Student: How does the starting design sit on its target, a DnaB-like helicase N-terminal domain-containing protein from Pseudomonadota?

Target: RSAPHNIEAEQGLLGAILVNNDAFYRVSDFLEPKHFFEPLHQTIYETASSLIRMGKVATPVTLKTFLPADTDISGMTISQYL

Starting minibinder: SSDYIDKLIKRVIDFRKRYRKREDTEKLMREVEEFLKYLKKLLKKMGEDEGSEDYIIIMALINILENLLANLKAQQ

The two are predicted to dock like this:
Amino acid sequence: RSAPHNIEAEQGLLGAILVNNDAFYRVSDFLEPKHFFEPLHQTIYETASSLIRMGKVATPVTLKTFLPADTDISGMTISQYL
Amino acid sequence: SSDYIDKLIKRVIDFRKRYRKREDTEKLMREVEEFLKYLKKLLKKMGEDEGSEDYIIIMALINILENLLANLKAQQ
Repeated sequence: RSAPHNIEAEQGLLGAILVNNDAFYRVSDFLEPKHFFEPLHQTIYETASSLIRMGKVATPVTLKTFLPADTDISGMTISQYL
Repeated sequence: SSDYIDKLIKRVIDFRKRYRKREDTEKLMREVEEFLKYLKKLLKKMGEDEGSEDYIIIMALINILENLLANLKAQQ
């Protein structure tokens, strides 16, 4: 039995936003961190949102630098995880 | 975005508003389940164009509805 609400679908959505940051502005009015079941995904979305709104590029690489220090992705890179 | 996609967004936002009012949650849950099925079928028909804004919008709407449905089921 895997995670409810298709954790993989959440990974895909986040991955798509990180590949195409312009998509963030298409969803930001209605997509909130609380809509992600997985706490790690909430943190990723929050961090990506912050970077994009500051005018920076959110990618798996830049996210690594700006994620909270206690973020645990089980030894994987963000690119591997998404 | 297209007028069609804007209507999908509006429908999901309306579901969230109804949830916040806590009115007729059994009917709301059935409607959310039906619309979720519809969006998933639509996504399949669009293929896997991950760069498409419309595709990403529909993915986000599905994610929001999955969250809403979980909340509705928790009230049962």

Tutor: Mostly through its third helix. Binder I56, M59, A60 and I64 cover a largely hydrophobic target patch including L13, A16, V27, F30 and L31, while the first helix reaches target F30 and E32. All structures here are computed, and each change in binding reflects how a prediction model scores the interface, with nothing measured.

Student: The first trial is N63T. Binder N63 rests against target L13 and hydrogen-bonds to the backbone of H35.

Tutor: Computed binding goes up, so this becomes the working design. T63 loses that bond but nestles against target H35 and F36, where its methyl group probably suits the aromatic surroundings.

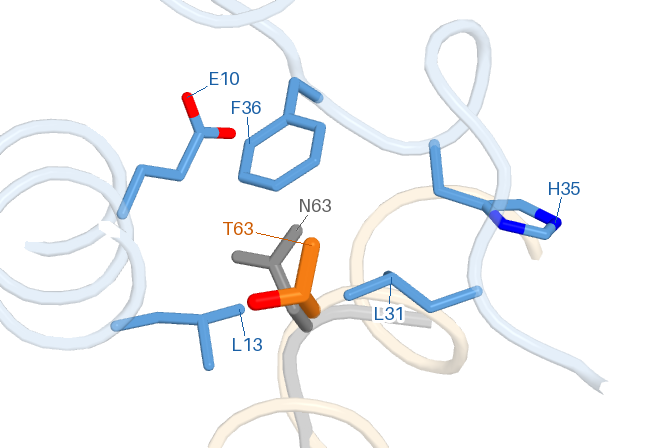
N63T near target L13, H35 and F36, with the old side chain gray, the new one orange and target residues blue. In every panel, a dashed line is a polar contact in that particular model; a bond that most other predictions lack is treated as absent in the text.

Student: What about M59N, in the same helix? The methionine lies over target G12 and L13.

Tutor: It is predicted to weaken binding sharply, with no reliable placement for the binder. A short, polar amide is presumably poor cover for this nonpolar surface. M59 stays.

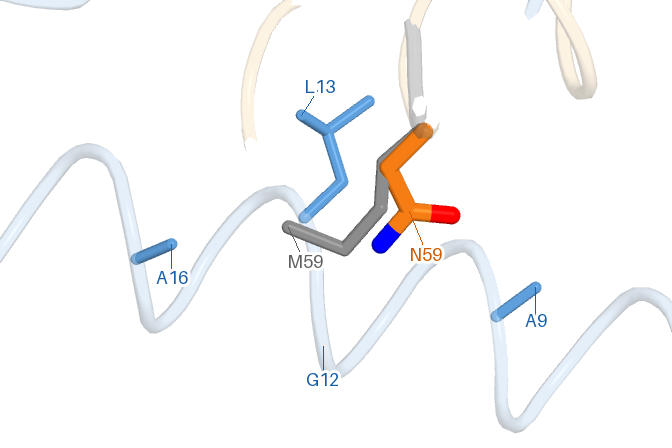
M59N laid onto the earlier pose, beside target G12 and L13.

Student: Next door is A60L. The alanine touches target L13, V27 and L31.

Tutor: The variant is far inferior by the score and is dropped. The model finds no convincing arrangement, perhaps because leucine's forked side chain fits badly among those residues.

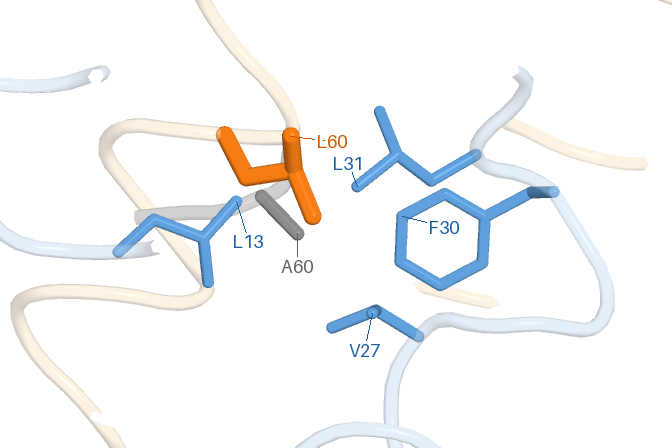
A60L among target L13, V27, F30 and L31.

Student: And K40H, in the second helix, where the lysine makes no lasting target contact?

Tutor: Computed binding hardly moves. Histidine makes no lasting contact either, which likely explains it, and K40 remains.

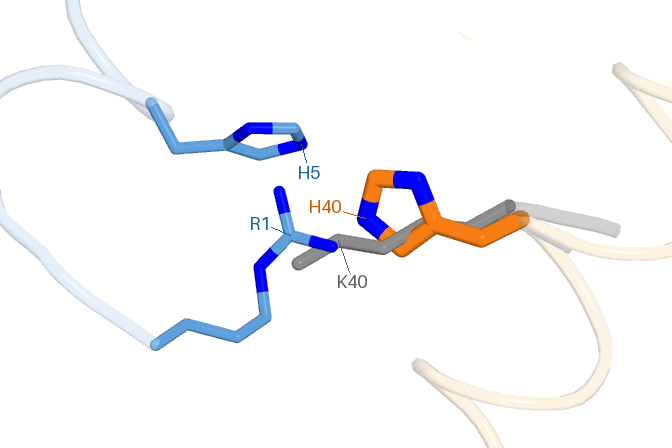
K40H with target R1 and H5.

Student: E53R reverses a charge on the third helix, where the glutamate forms a salt bridge with target R26.

Tutor: It underperforms in silico, so E53 is retained. R53 still lies against target R26, and binder T63 gains contact with L13, but trading attraction for neighboring positive charges is the likely cost.

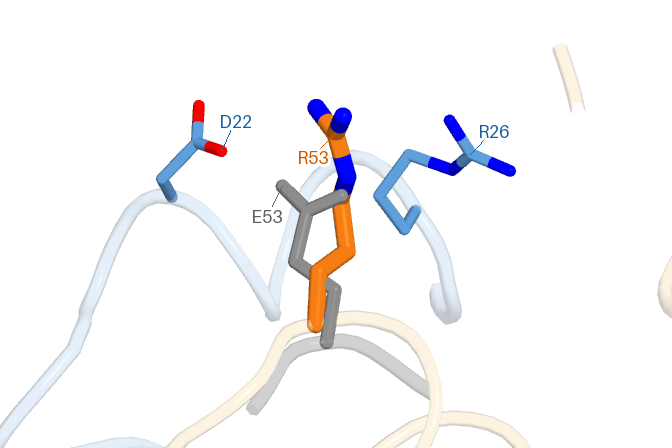
E53R near target D22 and R26.

Student: How does I9V/E53D/A60D fare? I9, in the first helix, touches target F30, E53 pairs with R26, and A60 faces the hydrophobic patch.

Tutor: It is predicted to destabilize the complex greatly, leaving no trustworthy pose, and is discarded. Burying aspartate's charge is a plausible cause, though the substitutions aren't separated.

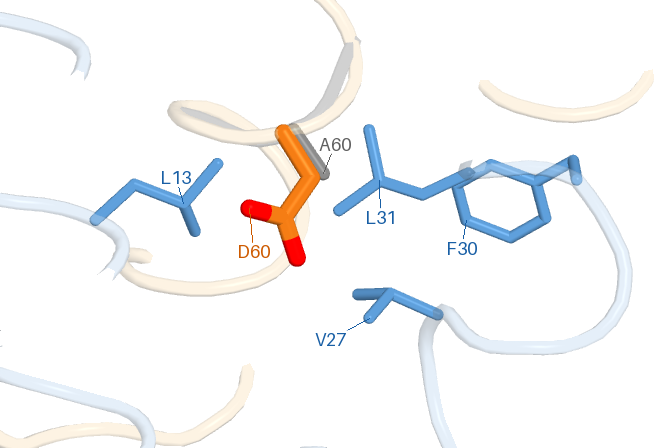
A60D laid onto the earlier pose, among target L13, V27, F30 and L31.

Student: Then comes R16K/E66Y/A70N. R16 bonds to the target's F30 backbone and pairs with E32. In the third helix, E66 grazes target N6 and A70 has no steady partner.

Tutor: This outperforms in silico and becomes the working design. K16 only brushes target F30 and H35, but Y66 lies along P4, H5 and N6, and N70 touches A3 and P4, bonding to the latter's backbone. Binder L69 also reaches P4. Wider coverage of this loop may outweigh the lost salt bridge, though no single substitution can be credited.

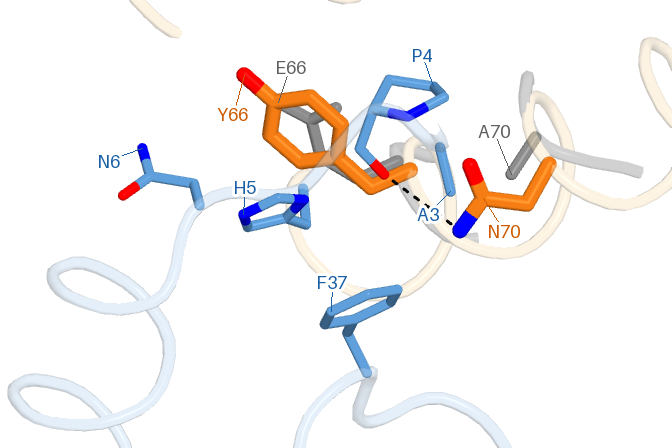
E66Y/A70N beside target A3, P4, H5 and N6.

Student: What of E53Q/A60L/N67I/K73Q? E53 pairs with target R26 and A60 meets L13, V27 and L31. Further along, N67 touches H35 and bonds to the K34 backbone, and K73 touches P4.

Tutor: Computed binding falls steeply, with no dependable pose, so none is kept. A60L was very costly alone and may be enough to explain this.

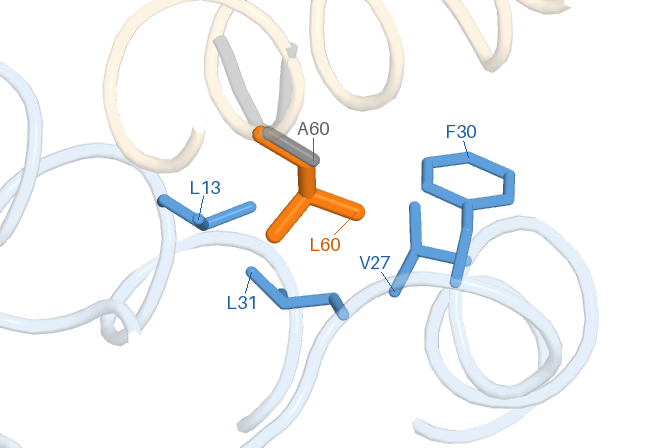
A60L laid onto the earlier pose, facing target L13, V27, F30 and L31.

Student: L69F enlarges a third-helix residue that leans on target P4.

Tutor: The score is essentially unchanged, and L69 stays. F69 finds no steady partner, and binder Y66 and N70 lose their P4 contacts. That suggests those particular contacts are dispensable.

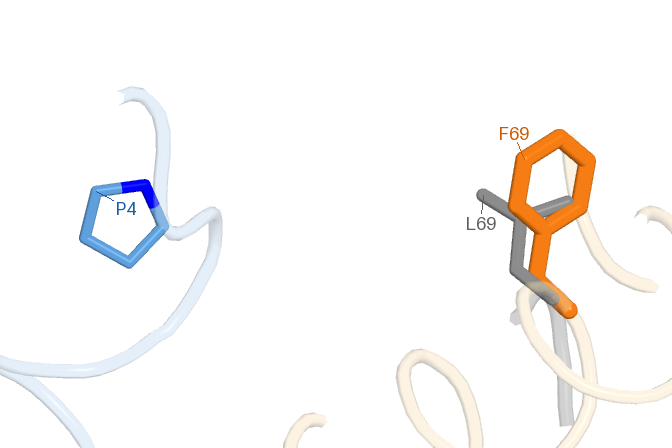
L69F near target P4.

Student: Consider I9T/A60M/T63Q/N67Y. I9 touches target F30, A60 the hydrophobic patch, T63 both H35 and F36, and N67 both K34 and H35.

Tutor: This underperforms badly in silico and is set aside. The binder shifts: M60 meets target E10, L31 and F36, while Q63 bonds to E10 and the backbones of N6 and H35. T9 and Y67 keep their partners, and binder K16 engages F30 and E32, but I56 leaves A16 and A23. The new polar bonds apparently don't compensate for the displaced packing.

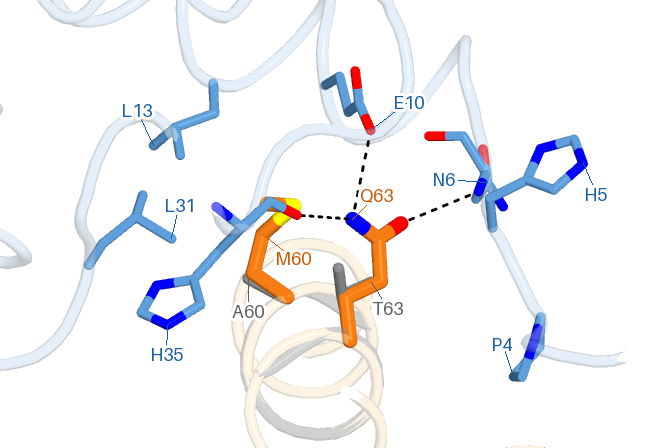
T63Q/A60M with the old binder laid onto the new pose, near target N6, E10, L31 and H35.

Student: And I9W/I56W/M59E/N67Q? I9 meets target F30, I56 covers A16 and A23, M59 covers G12 and L13, and N67 bonds to the K34 backbone.

Tutor: The prediction is much weaker binding, without a credible pose, so the working design stands. Tryptophan may crowd the target alanines, or glutamate may be unwelcome beside L13.

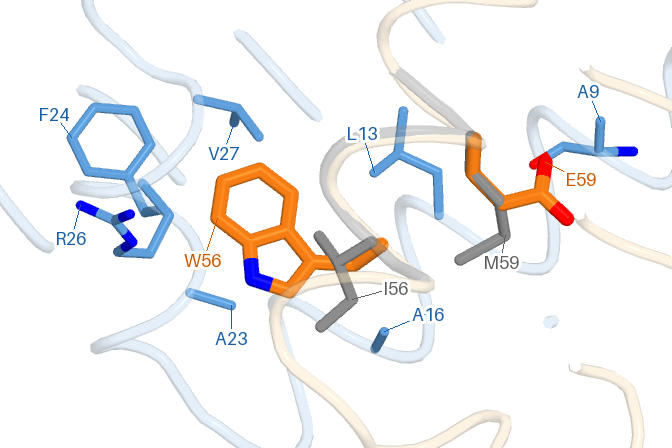
I56W/M59E laid onto the earlier pose, near target L13, A16 and A23.

Student: What does N67Y do alone, replacing the asparagine against target K34 and H35?

Tutor: It ties by the score and isn't adopted. Y67 contacts both residues without the backbone bond. Binder K16 gains a bond to the target's F30 backbone while N70 lets go of P4, so the changes may cancel.

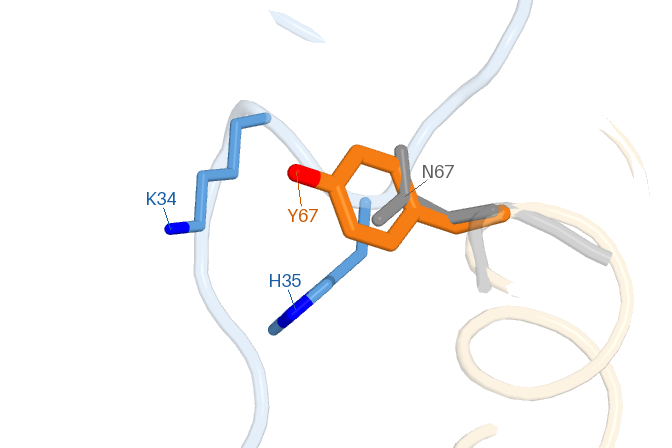
N67Y beside target K34 and H35.

Student: Now K40E/I64V/N67Y/K73I. K40 has no steady partner, I64 touches target F30, L31 and H35, N67 meets K34 and H35, and K73 touches P4.

Tutor: The set is predicted to stabilize the complex and becomes the working design. E40 hydrogen-bonds to target N6, V64 keeps L31 and H35, Y67 contacts K34 and H35, and I73 rests on P4. Binder K16 bonds to the F30 backbone, M59 adds A9, and A60 trades L31 for F30. The new bonds or subtly adjusted packing could be responsible; N67Y alone was neutral.

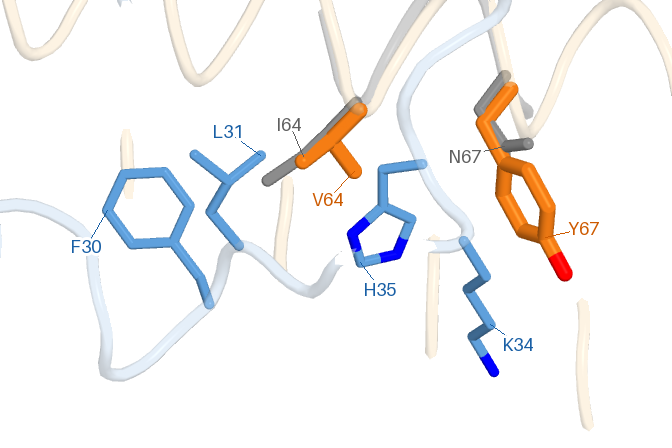
I64V/N67Y near target F30, L31, K34 and H35.

Student: How about K16L/E53R/A60L? K16 bonds to the target's F30 backbone, E53 pairs with R26, and A60 touches L13, V27 and F30.

Tutor: Computed binding drops a long way, and none carries forward. L16 meets target F30 and H35, R53 sits near the like-charged R26, and L60 contacts L13, V27 and L31. Binder M59 and T63 both lose contacts. E53R and A60L each scored worse alone, so they are the likely causes.

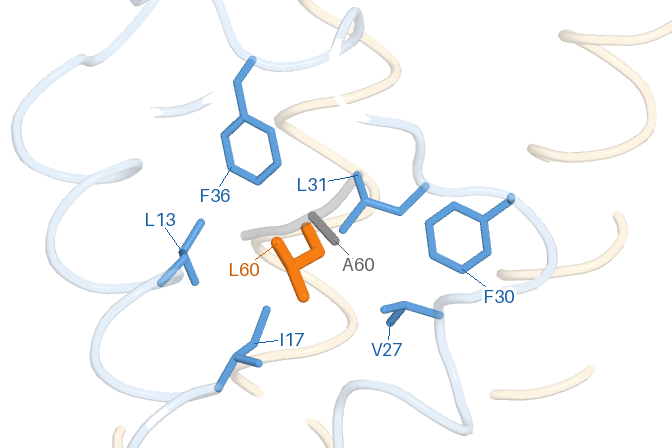
A60L surrounded by target L13, V27, F30 and L31.

Student: Take M59N/Y66F/Y67I/N70E. M59 covers target A9, G12 and L13, Y66 spans P4 to N6, Y67 meets K34 and H35, and N70 bonds to the P4 backbone.

Tutor: It is markedly inferior by the score and is passed over. N59 and E70 only skim the target, F66 loses N6, I67 loses K34, and binder E40's bond to N6 disappears. Given its result alone, M59N probably contributes heavily.

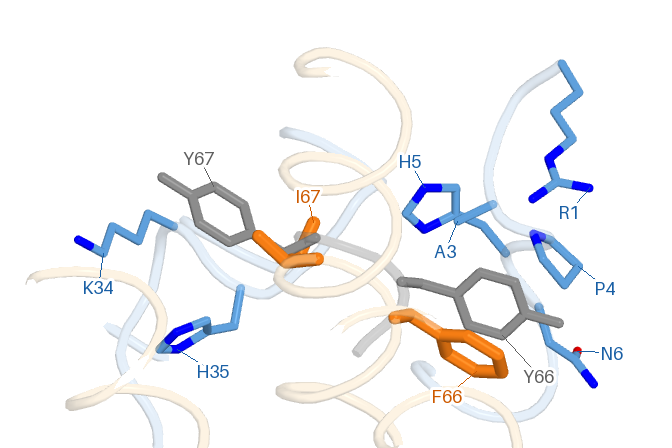
Y66F/Y67I near target P4, H5, N6, K34 and H35.

Student: What about A60M by itself, where alanine meets target L13, V27 and F30?

Tutor: Predicted binding holds about level, so A60 stays. M60 keeps those partners and adds L31, while other contacts come and go. Size alone therefore seems not to explain leucine's results: flexible, unbranched methionine may fit where leucine cannot, at least in this background.

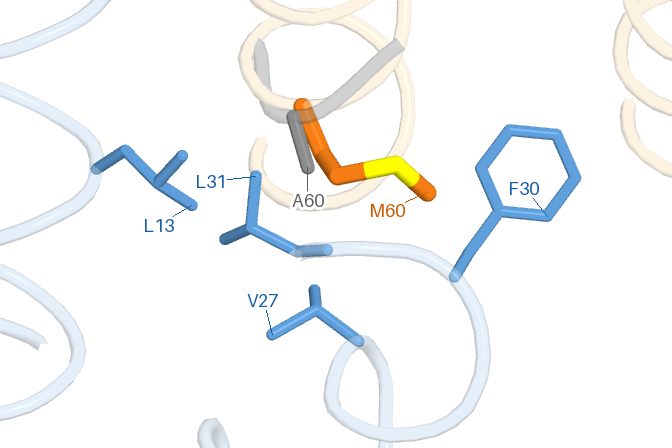
A60M among target L13, V27, F30 and L31.

Student: And I9V/N70Q/I73V? I9 touches target F30, N70 bonds to the P4 backbone, and I73 leans on P4.

Tutor: There is no appreciable change in silico, and the working design is unaltered. V9 keeps target F30, Q70 preserves the backbone bond, and V73 moves to R1. These conservative substitutions seem to do much the same jobs.

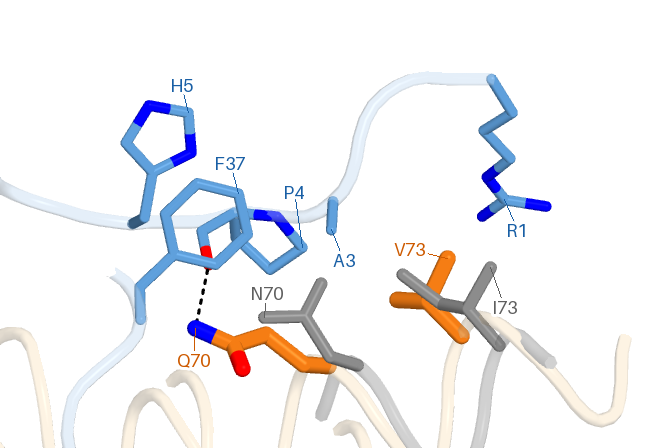
N70Q/I73V near target R1, A3 and P4.

Student: Which design comes out best overall?

Tutor: The one carrying R16K/K40E/N63T/I64V/E66Y/N67Y/A70N/K73I. It is far superior to the start by the score, with a confidently predicted interface.

Final design: SSDYIDKLIKRVIDFKKRYRKREDTEKLMREVEEFLKYLEKLLKKMGEDEGSEDYIIIMALITVLYYLLNNLIAQQ

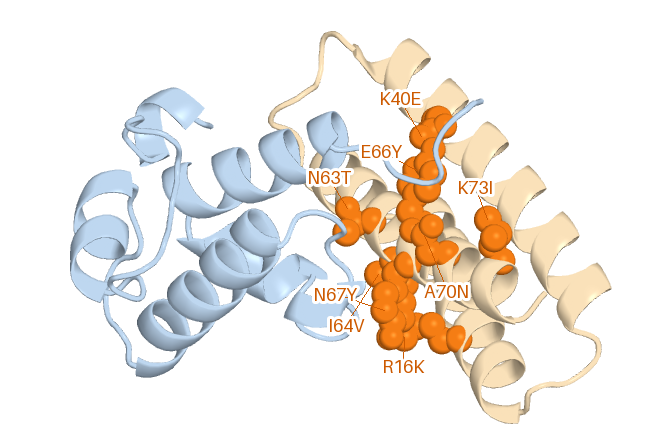
The whole final complex, with the target pale blue, the binder pale orange and side chains that differ from the start as orange spheres.

Student: So what does this target want from a binder?

Tutor: The predictions favor a helix laying nonpolar side chains across target L13, A16, V27, F30 and L31. That means isoleucine at binder 56, methionine at 59, alanine or possibly methionine at 60, and valine or isoleucine at 64. They also favor threonine at 63 against target H35 and F36, and glutamate at 53 opposite R26.

The edges look more forgiving. Tyrosine at binder 66 and an amide at 70 along the target's P4 loop, glutamate at 40 near N6, and tyrosine at 67 by K34 all belong to higher-scoring designs, though only as parts of combinations.

The predictions argue against leucine at binder 60, asparagine at 59 and a positive charge facing target R26. Less certainly, since these came only in combinations, they disfavor acidic residues at 59 or 60 and tryptophan at 56.